Mutating a minibinder against a plant leucine-rich repeat protein

The target is a leucine-rich repeat-containing N-terminal plant-type domain-containing protein from Pentapetalae, possibly a single domain of it.

Target sequence: MGFSASLLLFPLLFFLLNPTWVHGNAELRALIDMKASLDPEGHHLRSWTINSNPCGGSFEGVACNEKGQVANISLQGKGLPGKLSPAIAELKHLTGLYLHYNSLNGEIPREVANLTKLSDLYLNVNHLSGEIPPEIGRMESLQGTMIQQLAQVSH

Starting binder sequence: MKVDTLVINLFFNGKERSILLNIYIKGEPGNLVNLKVKKGDDAEKAIKEIREIVRKRLLEKGYTDEDVEKYEEALKPLEEVLRLYSQ

All structures and binding outcomes here come from computational prediction, not measurement.

The first step mutates the starting binder, our initial reference. Where V3L and F12Q are made in its first strand, predicted affinity is preserved. L3 lies against target Q152 and S154, as valine did. Q12 loses the ring's contact with target I136 but keeps L142, T145 and the backbone hydrogen bond to T145. The reference is unchanged.

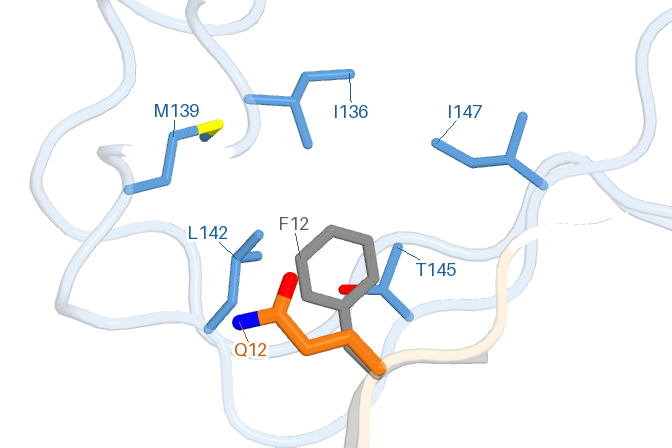
F12Q, with the old side chain in gray, the new one in orange, and target residues including I136, L142 and T145 in blue. Only one of the repeated predictions is pictured each time, with dashes for its possible hydrogen bonds; the text goes by what most predictions agree on, which may be fewer bonds.

Introduce N13H, K39I and A74L, and modelled binding declines. Position 13 only grazes target Q143 either way, and L74, in the second helix, reaches target A151. Isoleucine cannot keep the salt bridge from binder loop residue K39 to target E140, a plausible cause of the decline. All three are dropped.

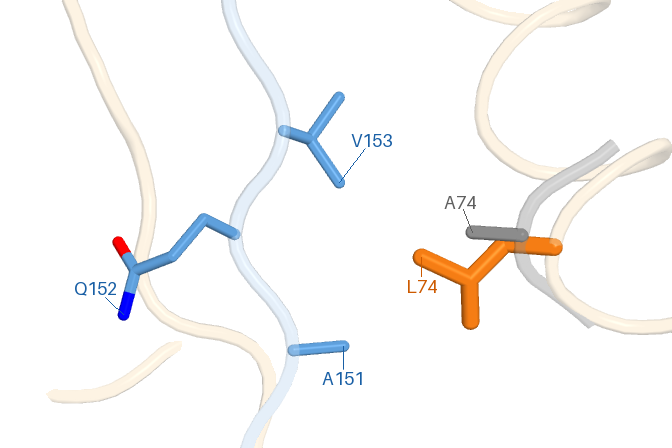
A74L with target A151, Q152 and V153.

The variant with L6M and L10F has an estimated affinity close to that of the reference. Both strand positions keep their backbone hydrogen bonds. M6 covers target A151 and V153 as leucine did, while F10 adds packing against target I132 and I147. The extra nonpolar contact brings no evident net benefit, and neither mutation is kept.

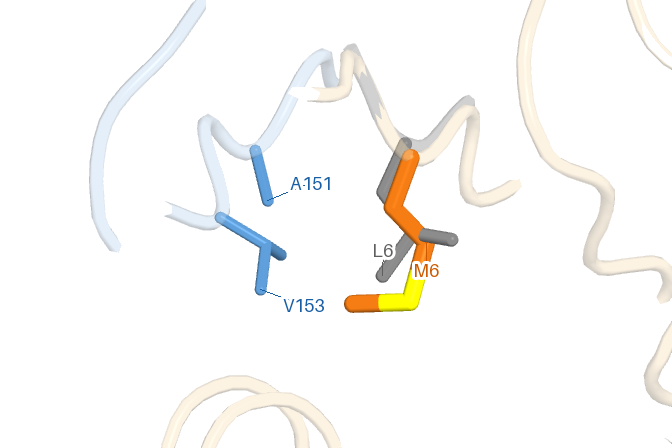
L6M with target A151 and V153.

With F12M alone, predicted affinity goes up. Methionine retains the contacts with target L142 and T145 but gives up I136. A flexible nonpolar chain may fit here more easily than a rigid ring, although the contacts themselves show no gain. This variant becomes the reference.

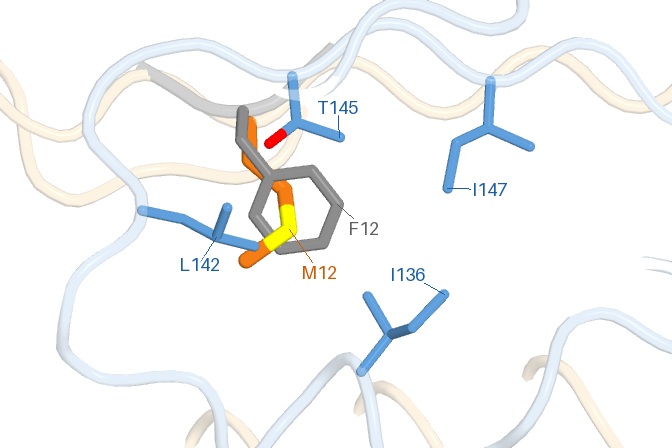
F12M with target I136, L142, T145 and I147.

Combining V3E and G14S is predicted to make binding far worse. E3 adds a hydrogen bond to target S154, and S14, in the loop after the strand, adds one to the backbone of target Q143. However, the salt bridge from binder K39 to target E140 disappears. The new bonds may not repay that loss or the removal of a flexible glycine. The reference stands.

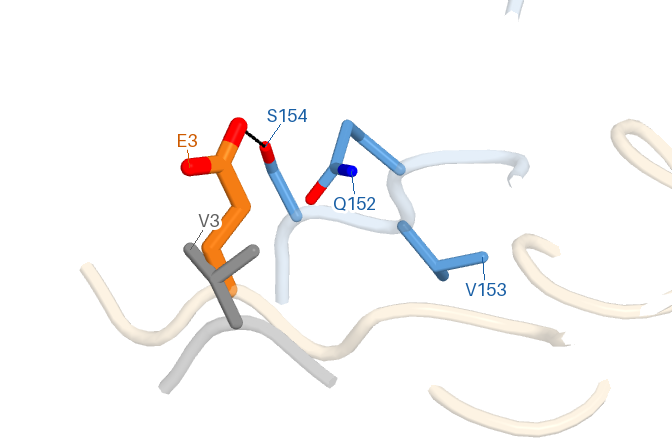
V3E with target Q152, V153 and S154.

Where N13D and Y71F are made, predicted affinity climbs. D13 has little contact with target Q143, like the asparagine before it. In the second helix, F71 keeps tyrosine's contact with target V153 and adds H155. Losing the hydroxyl may let the ring settle closer, though the two mutations are not tested separately. Both enter the reference.

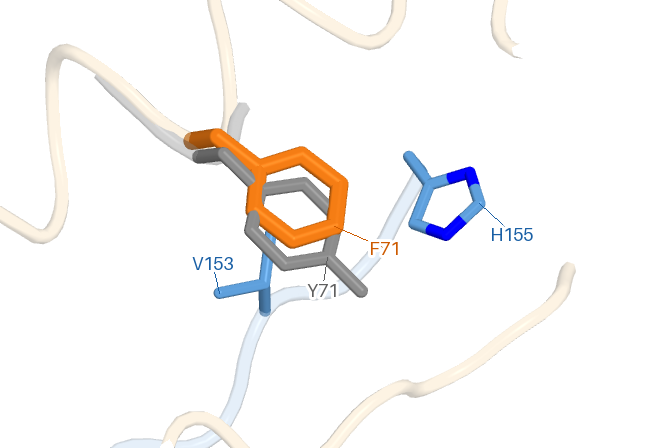
Y71F with target V153 and H155.

Introduce K39L, D67L and Y85Q, and the result is a steep decline in modelled binding. L39 loses the salt bridge to target E140, and L67 still touches target H155 but cannot hydrogen-bond to it as aspartate did. Q85 stays against target G137 and gains a backbone bond there. Removing two polar pairings probably outweighs the gains, and the set is discarded.

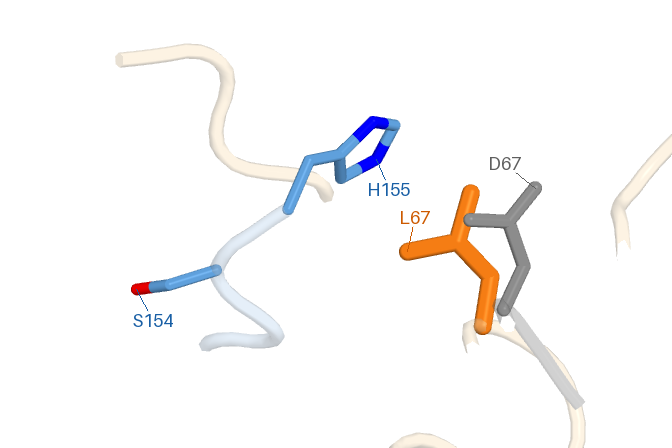
D67L with target S154 and H155.

The V3W variant's affinity is estimated to be near the reference's. Tryptophan rests on the same target residues as valine, Q152 and S154, suggesting an open site that accommodates bulk without rewarding it. V3 stays.

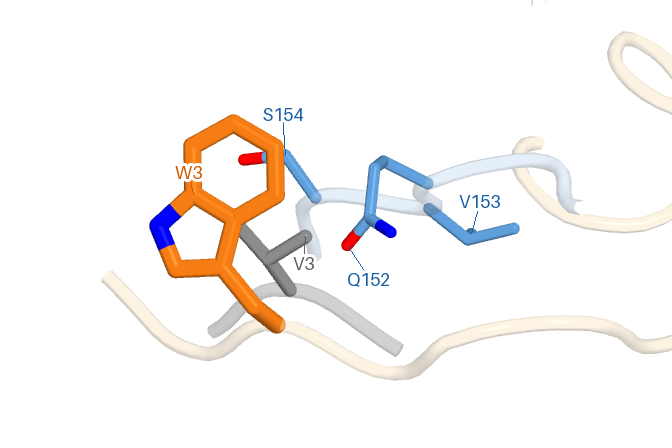
V3W with target Q152, V153 and S154.

For V3P with L84I, predicted affinity drops sharply. I84, in the second helix, keeps target P134 and G137 and adds R138. P3 has no lasting target contact, and binder M1 and K2 lose their hold on target S154 and H155. Proline lacks an amide hydrogen and restricts the backbone, so it may disrupt this end of the strand. Neither mutation is kept.

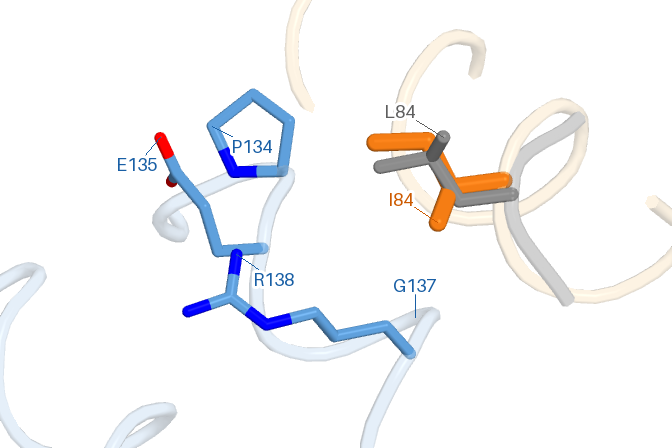
L84I with target P134, G137 and R138.

The L6F variant is predicted to bind less well than the reference. The ring adds target A151 to leucine's contact with V153, but hydrogen bonds from binder T5 to target Q152 and binder D67 to target H155 are lost. Since methionine was tolerated here alongside L10F, the ring's rigid bulk may be displacing its neighbors. L6 stays.

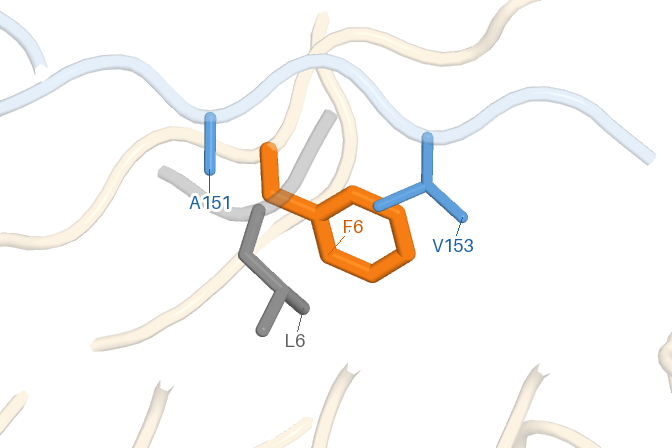
L6F with target A151 and V153.

Where M12Q and F71R are made, predicted affinity falls a long way. Q12 keeps methionine's contacts. R71 bonds to the target backbone at V153 and S154 but no longer packs against H155, and the hydrogen bonds of binder T5 and D67 vanish. Glutamine at 12 was tolerated in the first step, so arginine is the likelier cause, though losing methionine may contribute. Both are dropped.

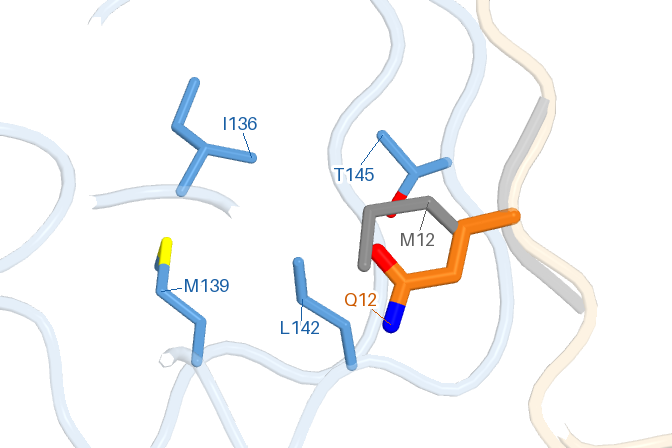
M12Q with target I136, L142 and T145.

Introduce V3T, F11Y and I53Q, and modelled binding improves. Threonine keeps valine's strand-favoring branched shape and its contact with target Q152, while gaining a hydrogen bond to target S154. Y11 rests on target M146 as phenylalanine did, and position 53, in the first helix, makes no steady target contact before or after. The new bond may help, but E3 also made one in a variant that fared poorly, and no single mutation can be credited. All three join the reference.

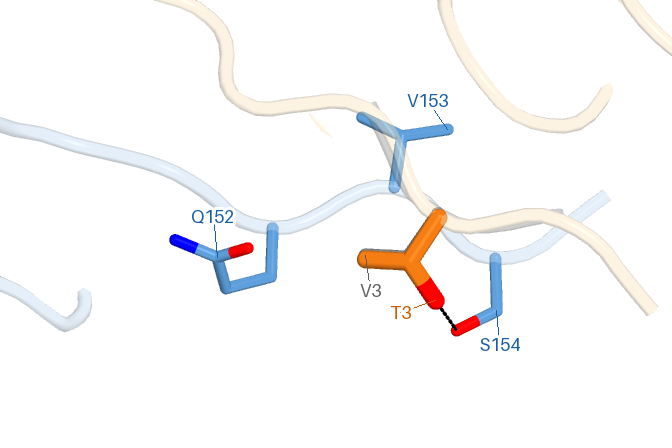
V3T with target Q152, V153 and S154.

The variant carrying L10M, Y11F and M12F has a lower estimated affinity than the reference. M10 adds packing against target I147, F11 stays on target M146, and F12 keeps target T145 but loses L142. The decline agrees with the earlier preference for methionine over phenylalanine at 12, although the other mutations may share responsibility. The reference stands.

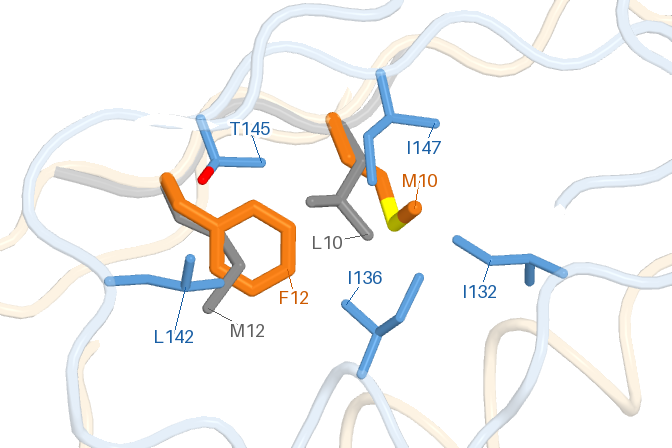
M12F and L10M with target I132, I136, L142, T145 and I147.

With D4E, predicted affinity stays level. The longer strand residue keeps its backbone bond to target V153 but loses the hydrogen bond to target H155, which binder F71 also stops touching. Those two contacts appear dispensable here, and D4 remains.

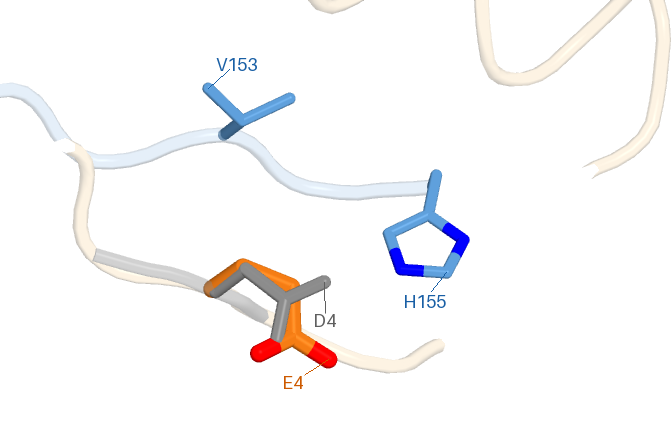
D4E with target V153 and H155.

The variant with K2Y and Y63R is expected to bind about as well as the reference. Both mutations sit in loops. Y2 keeps lysine's backbone bond and packing with target H155, while R63 only brushes that histidine, where tyrosine lay against it. Binder T3 also loses its bond to target S154, suggesting that this bond is not essential. Neither mutation is kept.

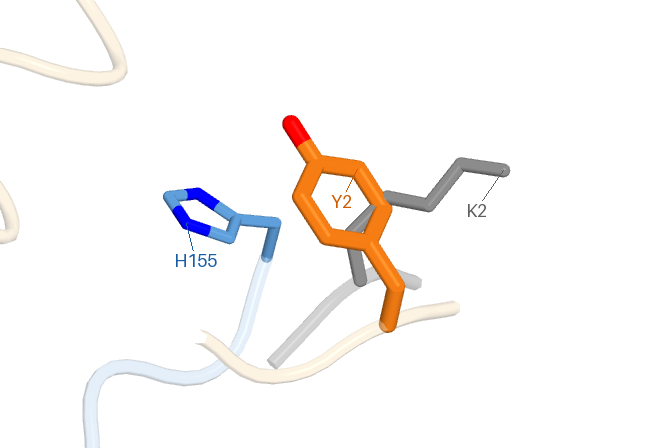
K2Y with target H155.

Where L6A, L10V and M12F are made, predicted affinity plunges. The backbone bonds at all three positions survive, but A6 no longer reaches target V153, nor V10 target I132. F12 adds target I136, while binder T3 and T5 lose hydrogen bonds. Shortening both leucines probably leaves the strand underpacked, and phenylalanine at 12 may add to the cost. The set is discarded.

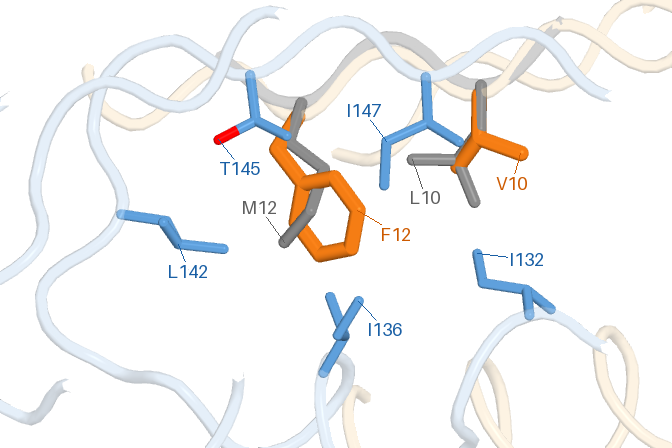
M12F and L10V with target I132, I136, L142, T145 and I147.

Introduce D67R and A74L in the second helix, and modelled binding weakens. R67 touches target H155 without aspartate's hydrogen bond. L74 presses on target V153, which alanine only grazed, and binder L6 loses its contact there. Either the missing bond or crowding by leucine could account for the decline, and the reference stands.

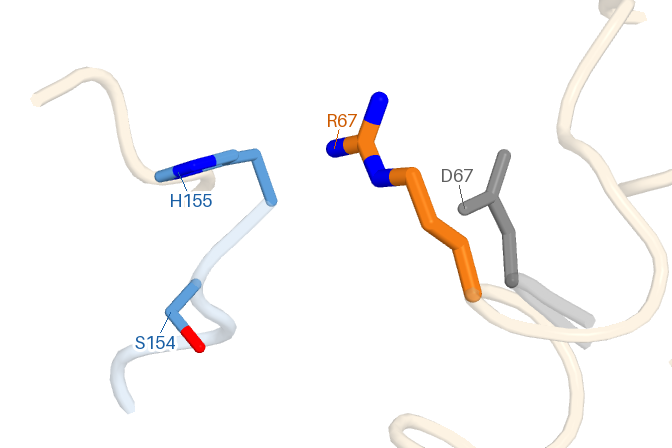
D67R with target S154 and H155.

The variant with I8V and G14S has an estimated affinity far below the reference's. V8 keeps the backbone bond to target Q149, and S14 again adds a bond and packing at target Q143. The contacts do not explain the loss. Both variants with G14S fare badly, hinting that the loop needs a conformation accessible to glycine, but the mutation is never tested alone. Both mutations are dropped.

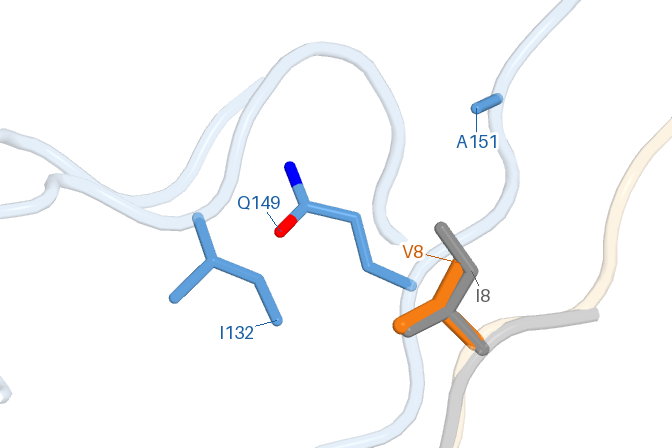
I8V with target I132, Q149 and A151.

The best design carries V3T, F11Y, F12M, N13D, I53Q and Y71F. It is predicted to bind far better than the starting binder, and its interface is modelled with confidence.

Final binder sequence: MKTDTLVINLYMDGKERSILLNIYIKGEPGNLVNLKVKKGDDAEKAIKEIREQVRKRLLEKGYTDEDVEKFEEALKPLEEVLRLYSQ

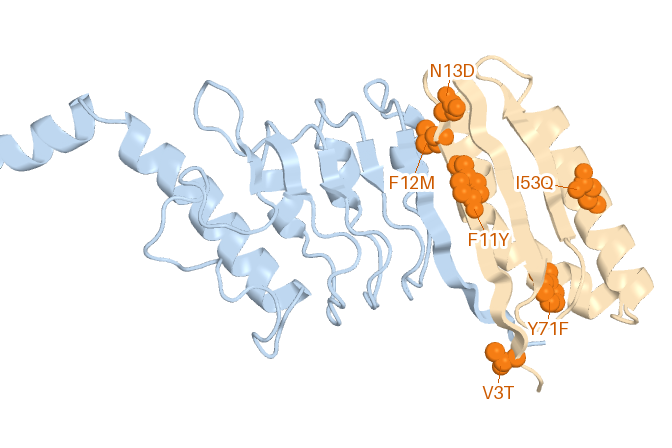
The final complex, with the target in pale blue, the binder in pale orange, and side chains that differ from the start as orange spheres.

The predictions favor a binder that pairs a strand with target Q143 to H155, through backbone hydrogen bonds from the even-numbered binder positions 2 to 14. Along it, they favor medium-sized nonpolar side chains: leucine or methionine at 6 against target V153, leucine or perhaps phenylalanine at 10 against target I132, and methionine at 12 against target L142 and T145. Binder position 3 accepts varied sizes, with threonine in the best design, and position 11 holds an aromatic ring against target M146.

Beyond the strand, the predictions favor binder K39 paired with target E140, D67 bonded to target H155, and F71 over target V153 and H155. The end of the binder's second helix covers target P134, G137 and R138, but is little tested. Phenylalanine at binder position 6 or 12 is disfavored on direct comparison. Evidence from combined mutations also argues against proline or glutamate at 3, shortening 6 and 10, replacing G14, arginine at 71 and leucine at 74. Extra contacts alone do not reliably improve predicted binding, especially when existing ones are lost in exchange.